User: What is the target, and where does the binder sit?

Target sequence: MERRVHMSIVLDKSSGGFAGATGIARVLGKKWALLILENISAREAARFDDLKRALEGISSTVLSERLKELEHESLVVKKIYKRPPKIEYKLSDSARELQSIMDEIGRWQVRWKREKNLLKGGEGKMQLL

Starting binder sequence: SSELEREIEALEKAEKGSPSDAEMFEHLRAVRKLAKASGSKVLLAAVEFLFQQFIASIVSGHGKSDEDKRSLIRILIRILRRIRSQ

Folding the sequences together gives this model.
Amino acid sequence: MERRVHMSIVLDKSSGGFAGATGIARVLGKKWALLILENISAREAARFDDLKRALEGISSTVLSERLKELEHESLVVKKIYKRPPKIEYKLSDSARELQSIMDEIGRWQVRWKREKNLLKGGEGKMQLL
Amino acid sequence: SSELEREIEALEKAEKGSPSDAEMFEHLRAVRKLAKASGSKVLLAAVEFLFQQFIASIVSGHGKSDEDKRSLIRILIRILRRIRSQ
């Protein structure tokens, strides 16, 4: 108990005071998570292989882990069919309700990180000095 | 709801100006409080994600331009308007 509280306090100070992120916020912050949601929302029925092809560079292991995490947080629903056998992924009702906001956040994040990448490419050399 | 309307108005004013990092932090804190009070777990998670991204930029030492802060403000206004319309 005390060790767990100590680690939480250290992480708070390291992150500038942000603490207690919800499970949803934590999963959304992981690589691929927002892109997976976007690709599921763009399809009536998303299959694992469709998502893997759309997300160049993602491994099957990482895609599987992200889908499980998104399902655990009730952002994605896994549908299992028997005839023919197939598995499809869909946005939950909660995620669909906020789809336009989530899409805007995804586009914003690309711009937000792109400026960081530009600093790394040009101005980032000065930061390393 | 008067707190909600005041924060929307404050964000609209901030969008027209040059908000400091400290001002942005206080807006994010206020919006998080309003999102929590709304009862929407998904809206609260959206705000907490945005807050996390903003904190990460401060910790890394990468300052953000006024236009980058305005783009964040626009999303916060959309979130509060969604709460208002519920």
């Amino acid at each position: 108990m005390e060790r767990r509280v100590h680690m939480s306090i250290v992480l708070d100070k390291s992150s500038g005071g942000f603490a207690g992120a919800t499970g949803i916020a934590r999963v959304l912050g992981k690589k691929w998570a927002l892109l997976i949601l976007e690709n599921i929302s763009a399809r009536e029925a998303a299959r694992f292989d469709d998502l893997k092809r759309a997300l160049e560079g993602i491994s099957s292991t990482v895609l599987s882990e992200r889908l499980k995490e998104l399902e655990h947080e009730s952002l994605v629903v896994k549908k299992i069919y028997k005839r023919p056998p197939k598995i499809e992924y869909k946005l939950s009702d909660s995620a669909r309700e906020l789809q336009s906001i989530m899409d805007e956040i995804g586009r914003w994040q690309v711009r937000w990180k792109r400026e960081k990448n530009l600093l790394k490419g040009g101005e980032g050399k000065m930061q390393l000095l | 709801s008067s707190e909600l309307e005041r924060e929307i108005e404050a964000l609209e004013k901030a969008e027209k100006g040059s908000p400091s990092d400290a001002e942005m932090f206080e807006h994010l804190r206020a919006v998080r409080k309003l999102a929590k009070a709304s009862g929407s777990k998904v809206l609260l998670a959206a705000v907490e994600f945005l807050f996390q991204q903003f904190i990460a930029s401060i910790v890394s030492g990468h300052g953000k331009s006024d236009e980058d802060k305005r783009s964040l403000i626009r999303i916060l206004i959309r979130i509060l308007r969604r709460i208002r319309s519920q």

Advisor: The target is an HxlR family transcriptional regulator from Nitrososphaera, or possibly one domain of it. The site is largely hydrophobic, spanning Phe18, the stretch from Thr22 to Leu34, and a helical face bearing Leu98, Ile101, Ile105, Trp108 and Trp112. The 86-residue minibinder meets it mainly with helices 3 and 4. All structures and outcomes here are computed predictions, not measurements.

User: The binder's Lys64, in a loop, rests against the target's Trp112 and hydrogen-bonds to its backbone. What does changing lysine 64 to arginine do?

Advisor: It is predicted to weaken binding. The variant has no reliably placed complex, so contacts cannot explain the loss, but keeping the positive charge appears insufficient.

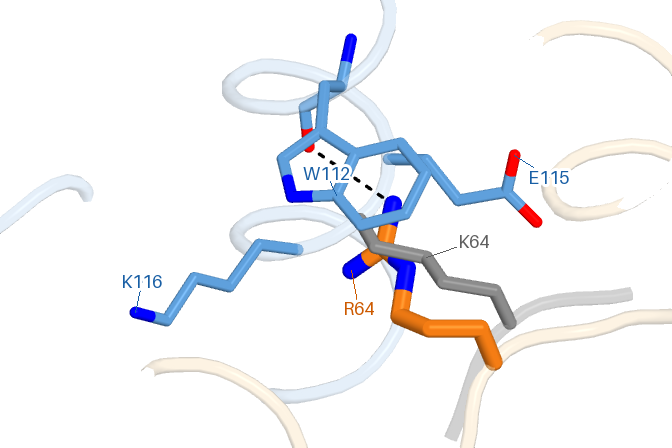
Lysine 64 to arginine, with the old side chain gray, the new one orange, and target residues Trp112, Glu115 and Lys116 blue. Dashes in these pictures mark polar contacts in a single prediction; the text counts only contacts that most of the models share.

User: What about lysine 64 to valine, at that same contact?

Advisor: Predicted binding weakens, and the binder's placement is again uncertain. A short, branched side chain may not reach across the target's Trp112.

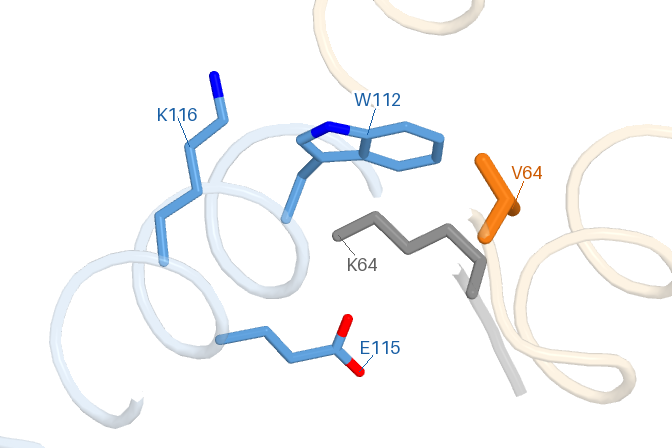
Lysine 64 to valine, near the target's Trp112, Glu115 and Lys116.

User: On binder helix 4, Leu72 touches the target's Trp108 and Trp112. How does leucine 72 to phenylalanine fare?

Advisor: This is predicted to weaken binding greatly, and no dependable bound structure emerges. Perhaps the space beside the two tryptophans cannot take a larger, rigid ring.

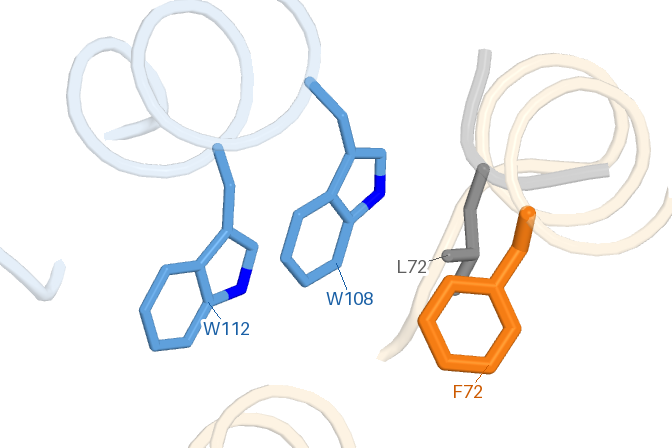
Leucine 72 to phenylalanine, beside the target's Trp108 and Trp112.

User: Back at the loop contact with the target's Trp112, what about lysine 64 to alanine?

Advisor: Binding is expected to weaken, with the arrangement unresolved. Since arginine, valine and alanine all fall short, lysine's long, slender shape may suit this spot.

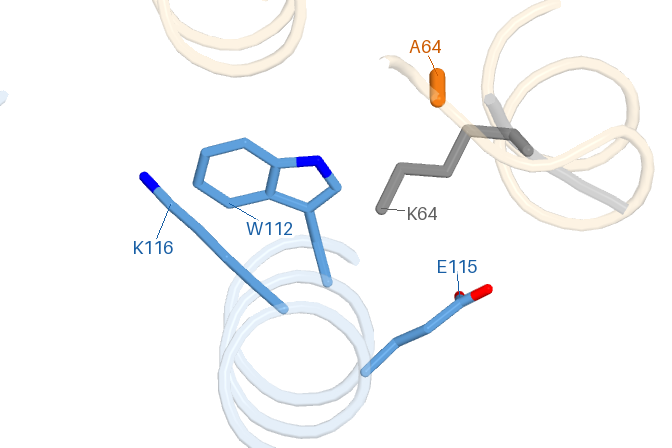
Lysine 64 to alanine, with the target's Trp112, Glu115 and Lys116.

User: On binder helix 3, Leu43 lies against the target's Leu98. What follows from leucine 43 to serine?

Advisor: Predicted binding weakens sharply. The new contacts are too uncertain to read, but a small polar side chain probably leaves this hydrophobic patch poorly covered.

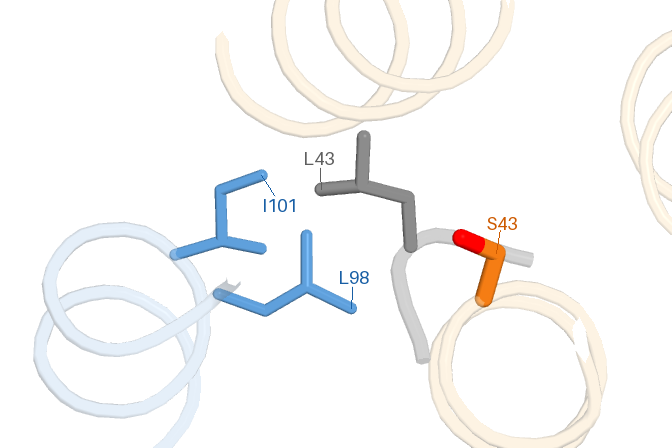
Leucine 43 to serine, near the target's Leu98 and Ile101.

User: The binder's Gln53 meets the target's Trp108. What about glutamine 53 to phenylalanine?

Advisor: The change is predicted to weaken binding and yields no trustworthy complex. Aromatic rings pair well only with suitable room and orientation, which may be lacking here.

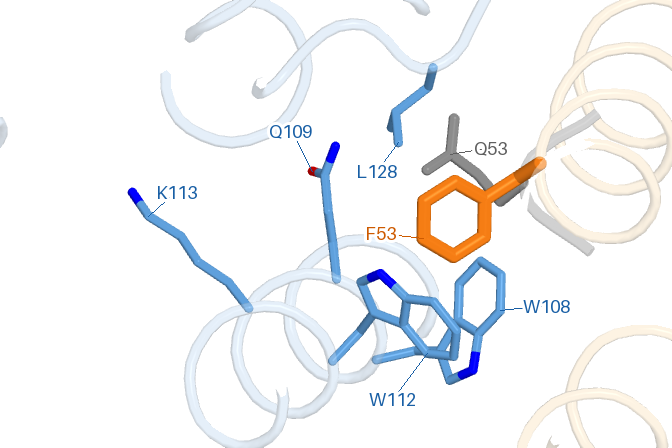
Glutamine 53 to phenylalanine, with target residues including Trp108, Gln109 and Trp112.

User: And isoleucine 55 to valine, where the binder touches the target's Phe18?

Advisor: Predicted binding is about the same, so the starting design stays. Valine keeps that contact and also meets the target's Ile9, suggesting that the lost methyl group is dispensable.

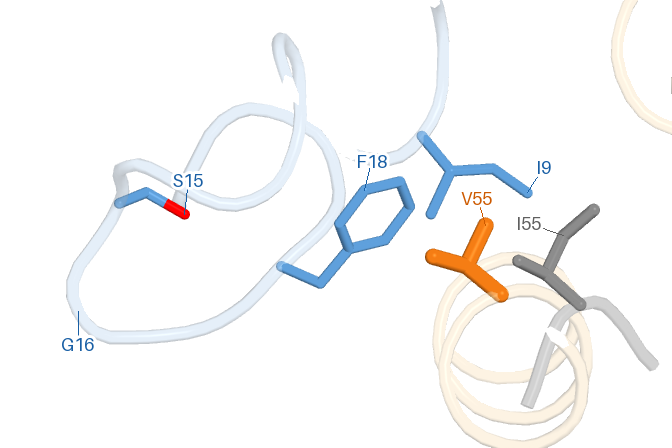
Isoleucine 55 to valine, among the target's Ile9, Ser15, Gly16 and Phe18.

User: The binder's Val42 contacts the target's Leu98. What does valine 42 to leucine do?

Advisor: It is predicted to strengthen binding greatly, and this becomes the best design so far. Leucine keeps the target's Leu98 and reaches its Leu75 and Met102. The extra length probably fills a hydrophobic hollow, and leucine also suits helices better than valine.

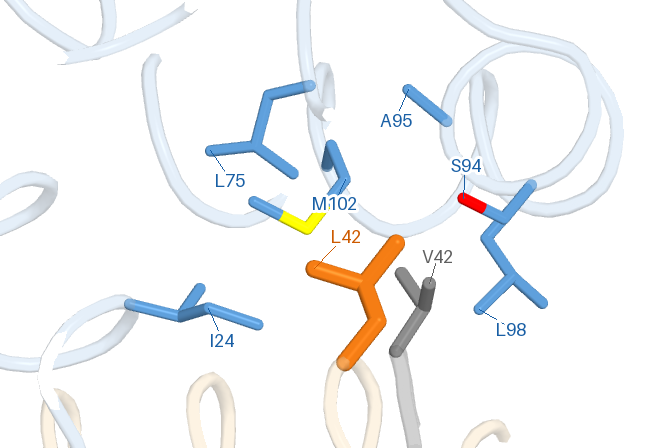
Valine 42 to leucine, with target residues including Leu75, Leu98 and Met102.

User: In that design, the binder's Ser57 sits against the target's Trp112. What about serine 57 to aspartate?

Advisor: Binding is predicted to weaken. Aspartate adds a hydrogen bond to that tryptophan, but the binder's Glu48 loses one to the backbone of the target's Thr22. That loss, or the cost of partly burying a charge, may outweigh the gain.

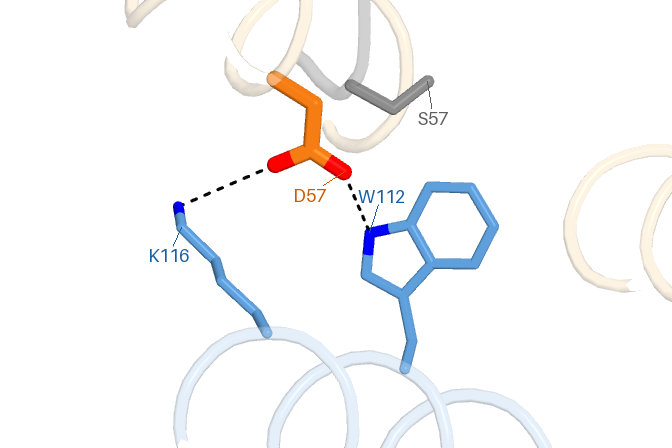
Serine 57 to aspartate, beside the target's Trp112 and Lys116.

User: The binder's Ser60 only grazes the target's Lys116. How about serine 60 to aspartate?

Advisor: Computed binding hardly moves, and the change is not kept. Aspartate finds no lasting partner, and the binder's His62 loses contact with that lysine. Nearby opposite charges evidently need not pair.

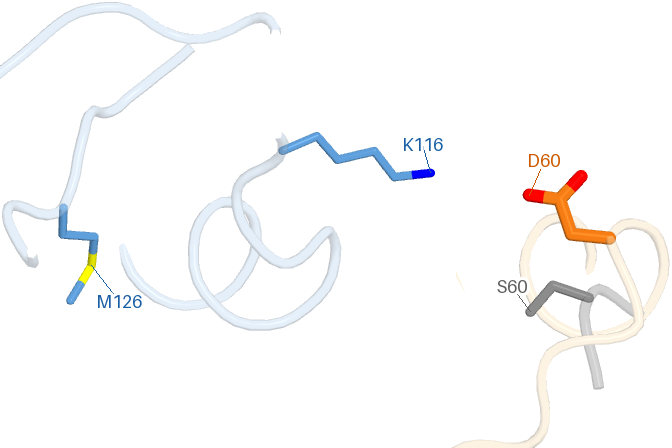
Serine 60 to aspartate, near the target's Lys116 and Met126.

User: The binder's Ala56 also brushes the target's Lys116. What happens with alanine 56 to tryptophan?

Advisor: Predicted binding weakens. Tryptophan reaches the target's Leu11, while binder residues Leu42, Glu48 and Ile58 gain contacts with the target's Ala95, Phe18 and Met7, respectively. These additions do not explain the decline.

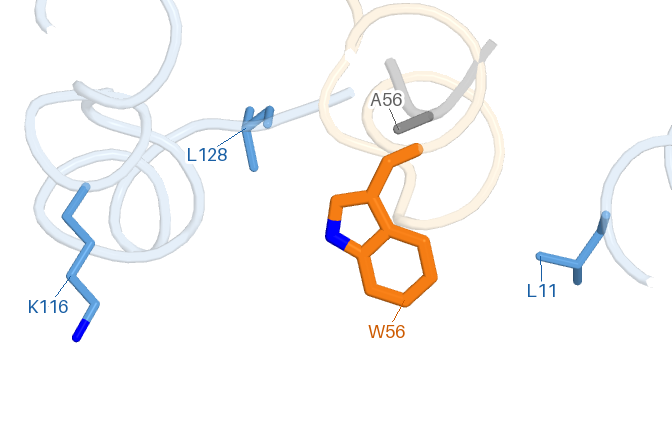
Alanine 56 to tryptophan, with the target's Leu11, Lys116 and Leu128.

User: What about serine 57 to tyrosine, again against the target's Trp112?

Advisor: Binding is expected to stay much the same, so serine remains. Tyrosine touches the same tryptophan, and the binder's Glu48 picks up the target's Phe18. The position seems to tolerate bulk better than negative charge.

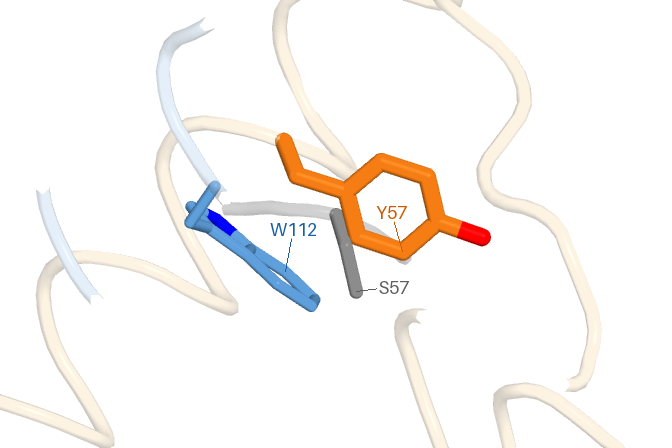
Serine 57 to tyrosine, beside the target's Trp112.

User: On binder helix 2, Val31 has no consistent contact with the target. What does valine 31 to serine do?

Advisor: It is predicted to strengthen binding and joins Leu42 in the best design so far. Serine has no regular target partner either. The binder's Glu48 gains the target's Phe18, while the binder's Leu50 loses the target's Ile105. An indirect shift in helix packing is possible, but the contacts leave the cause unclear.

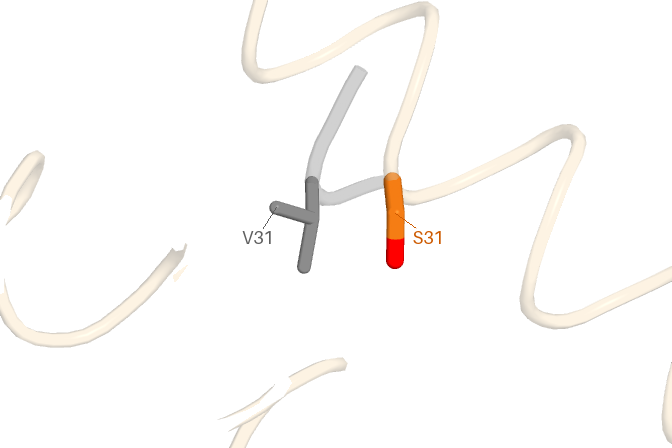
Valine 31 to serine, with no target residue close enough to draw.

User: The binder's Ser40, in a loop, skims the target's Leu98. What about serine 40 to asparagine?

Advisor: Predicted binding is essentially unchanged, and serine stays. Asparagine is just as marginal a contact, which may explain why, although the binder's Ile55 gains contact with the target's Phe18.

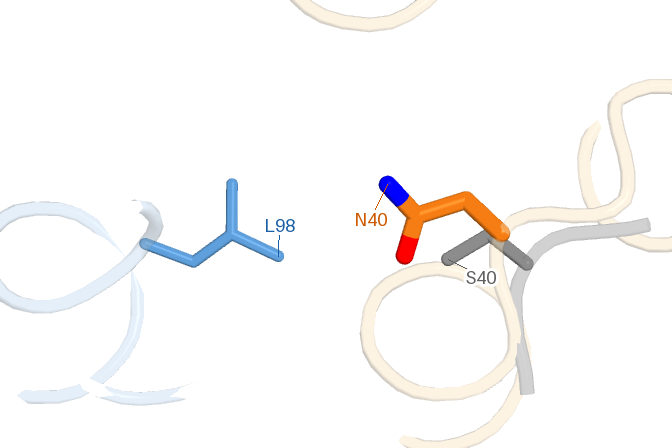
Serine 40 to asparagine, near the target's Leu98.

User: The binder's Leu42 nestles among the target's Leu75, Leu98 and Met102. How does leucine 42 to tryptophan fare?

Advisor: A large weakening of binding is predicted. Tryptophan adds the target's Ile24, Ser74 and Ser94 but loses Met102. The ring probably spreads across the hollow without fitting into it, which would make valine too small and tryptophan too large.

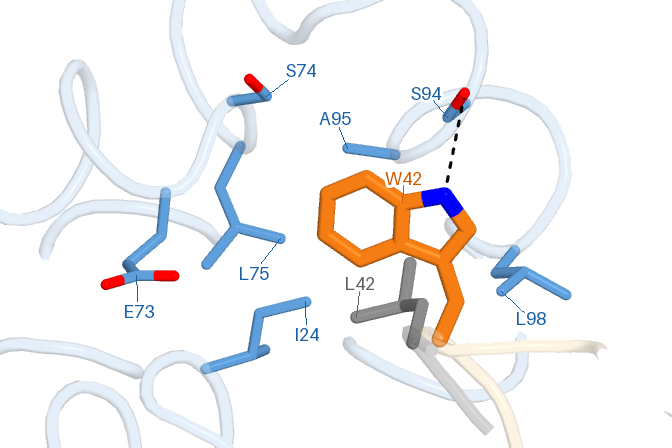
Leucine 42 to tryptophan, with target residues including Ile24, Ser74, Leu75, Ser94 and Leu98.

User: The binder's Phe51 leans on the target's Phe18. What about phenylalanine 51 to arginine?

Advisor: Modelled binding stays roughly level, and the change is set aside. Arginine makes no stable contact, and binder residues Leu44, Glu48 and Gln52 lose their packing against the target's Thr22, Phe18 and Gly17, respectively. These contacts may contribute little.

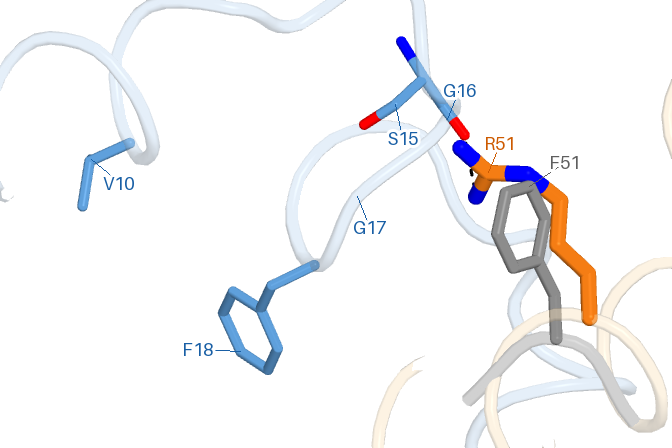
Phenylalanine 51 to arginine, with target residues including Gly16, Gly17 and Phe18.

User: The binder's Ala45 touches the target's Ile24 and Ala25. What does alanine 45 to glycine do?

Advisor: Binding is predicted to strengthen, and the change is kept. Glycine only lightly meets the target's Thr22, Ile24, Ala25 and Leu28, while the binder's Phe49 now reaches that Ala25. Glycine usually costs helix stability, but removing the methyl group may let the surfaces settle closer.

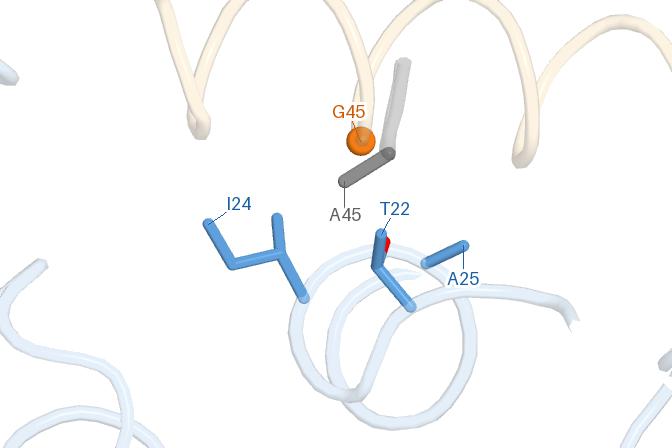
Alanine 45 to glycine, beside the target's Thr22, Ile24 and Ala25.

User: Which design is best overall?

Advisor: The one combining valine 42 to leucine, valine 31 to serine and alanine 45 to glycine. It is predicted to bind far more strongly than the start, with a confidently modelled interface.

Final sequence: SSELEREIEALEKAEKGSPSDAEMFEHLRASRKLAKASGSKLLLGAVEFLFQQFIASIVSGHGKSDEDKRSLIRILIRILRRIRSQ

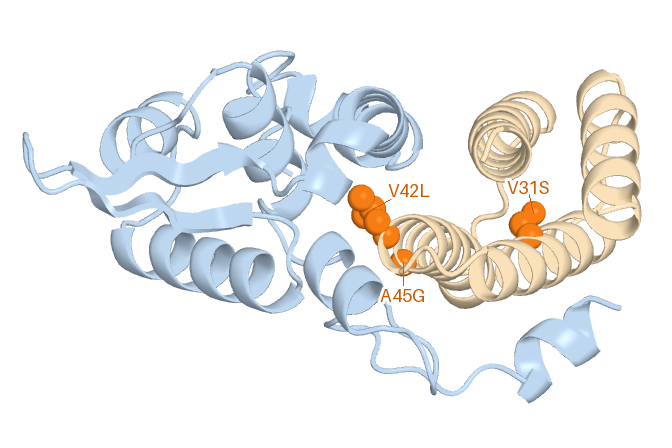
The final complex, with the target pale blue, the binder pale orange, and side chains that differ from the start as orange spheres.

User: What does this target want from a binder?

Advisor: The predictions favor hydrophobic side chains of the fitting size: binder leucines at 42 and 43 around the target's Leu98, and at 72 against its Trp108 and Trp112. Near those tryptophans, they favor keeping the binder's Lys64 and Gln53. They also prefer glycine at binder position 45 and, for unclear reasons, serine at 31.

In the modelled interface, the binder's Phe49 and Ile75 cover the area around the target's Ile105. The binder's Glu48 hydrogen-bonds to the target's Thr22, and binder residues Arg78 and Arg82 form salt bridges with the target's Glu104 and Glu97. No variant tests these binder positions.

The changes tried at binder positions 40, 51, 55 and 60 make little predicted difference. The predictions favor avoiding serine at 43, aspartate at 57, and large aromatic rings at 42, 53, 56 and 72, even where a ring touches more of the target.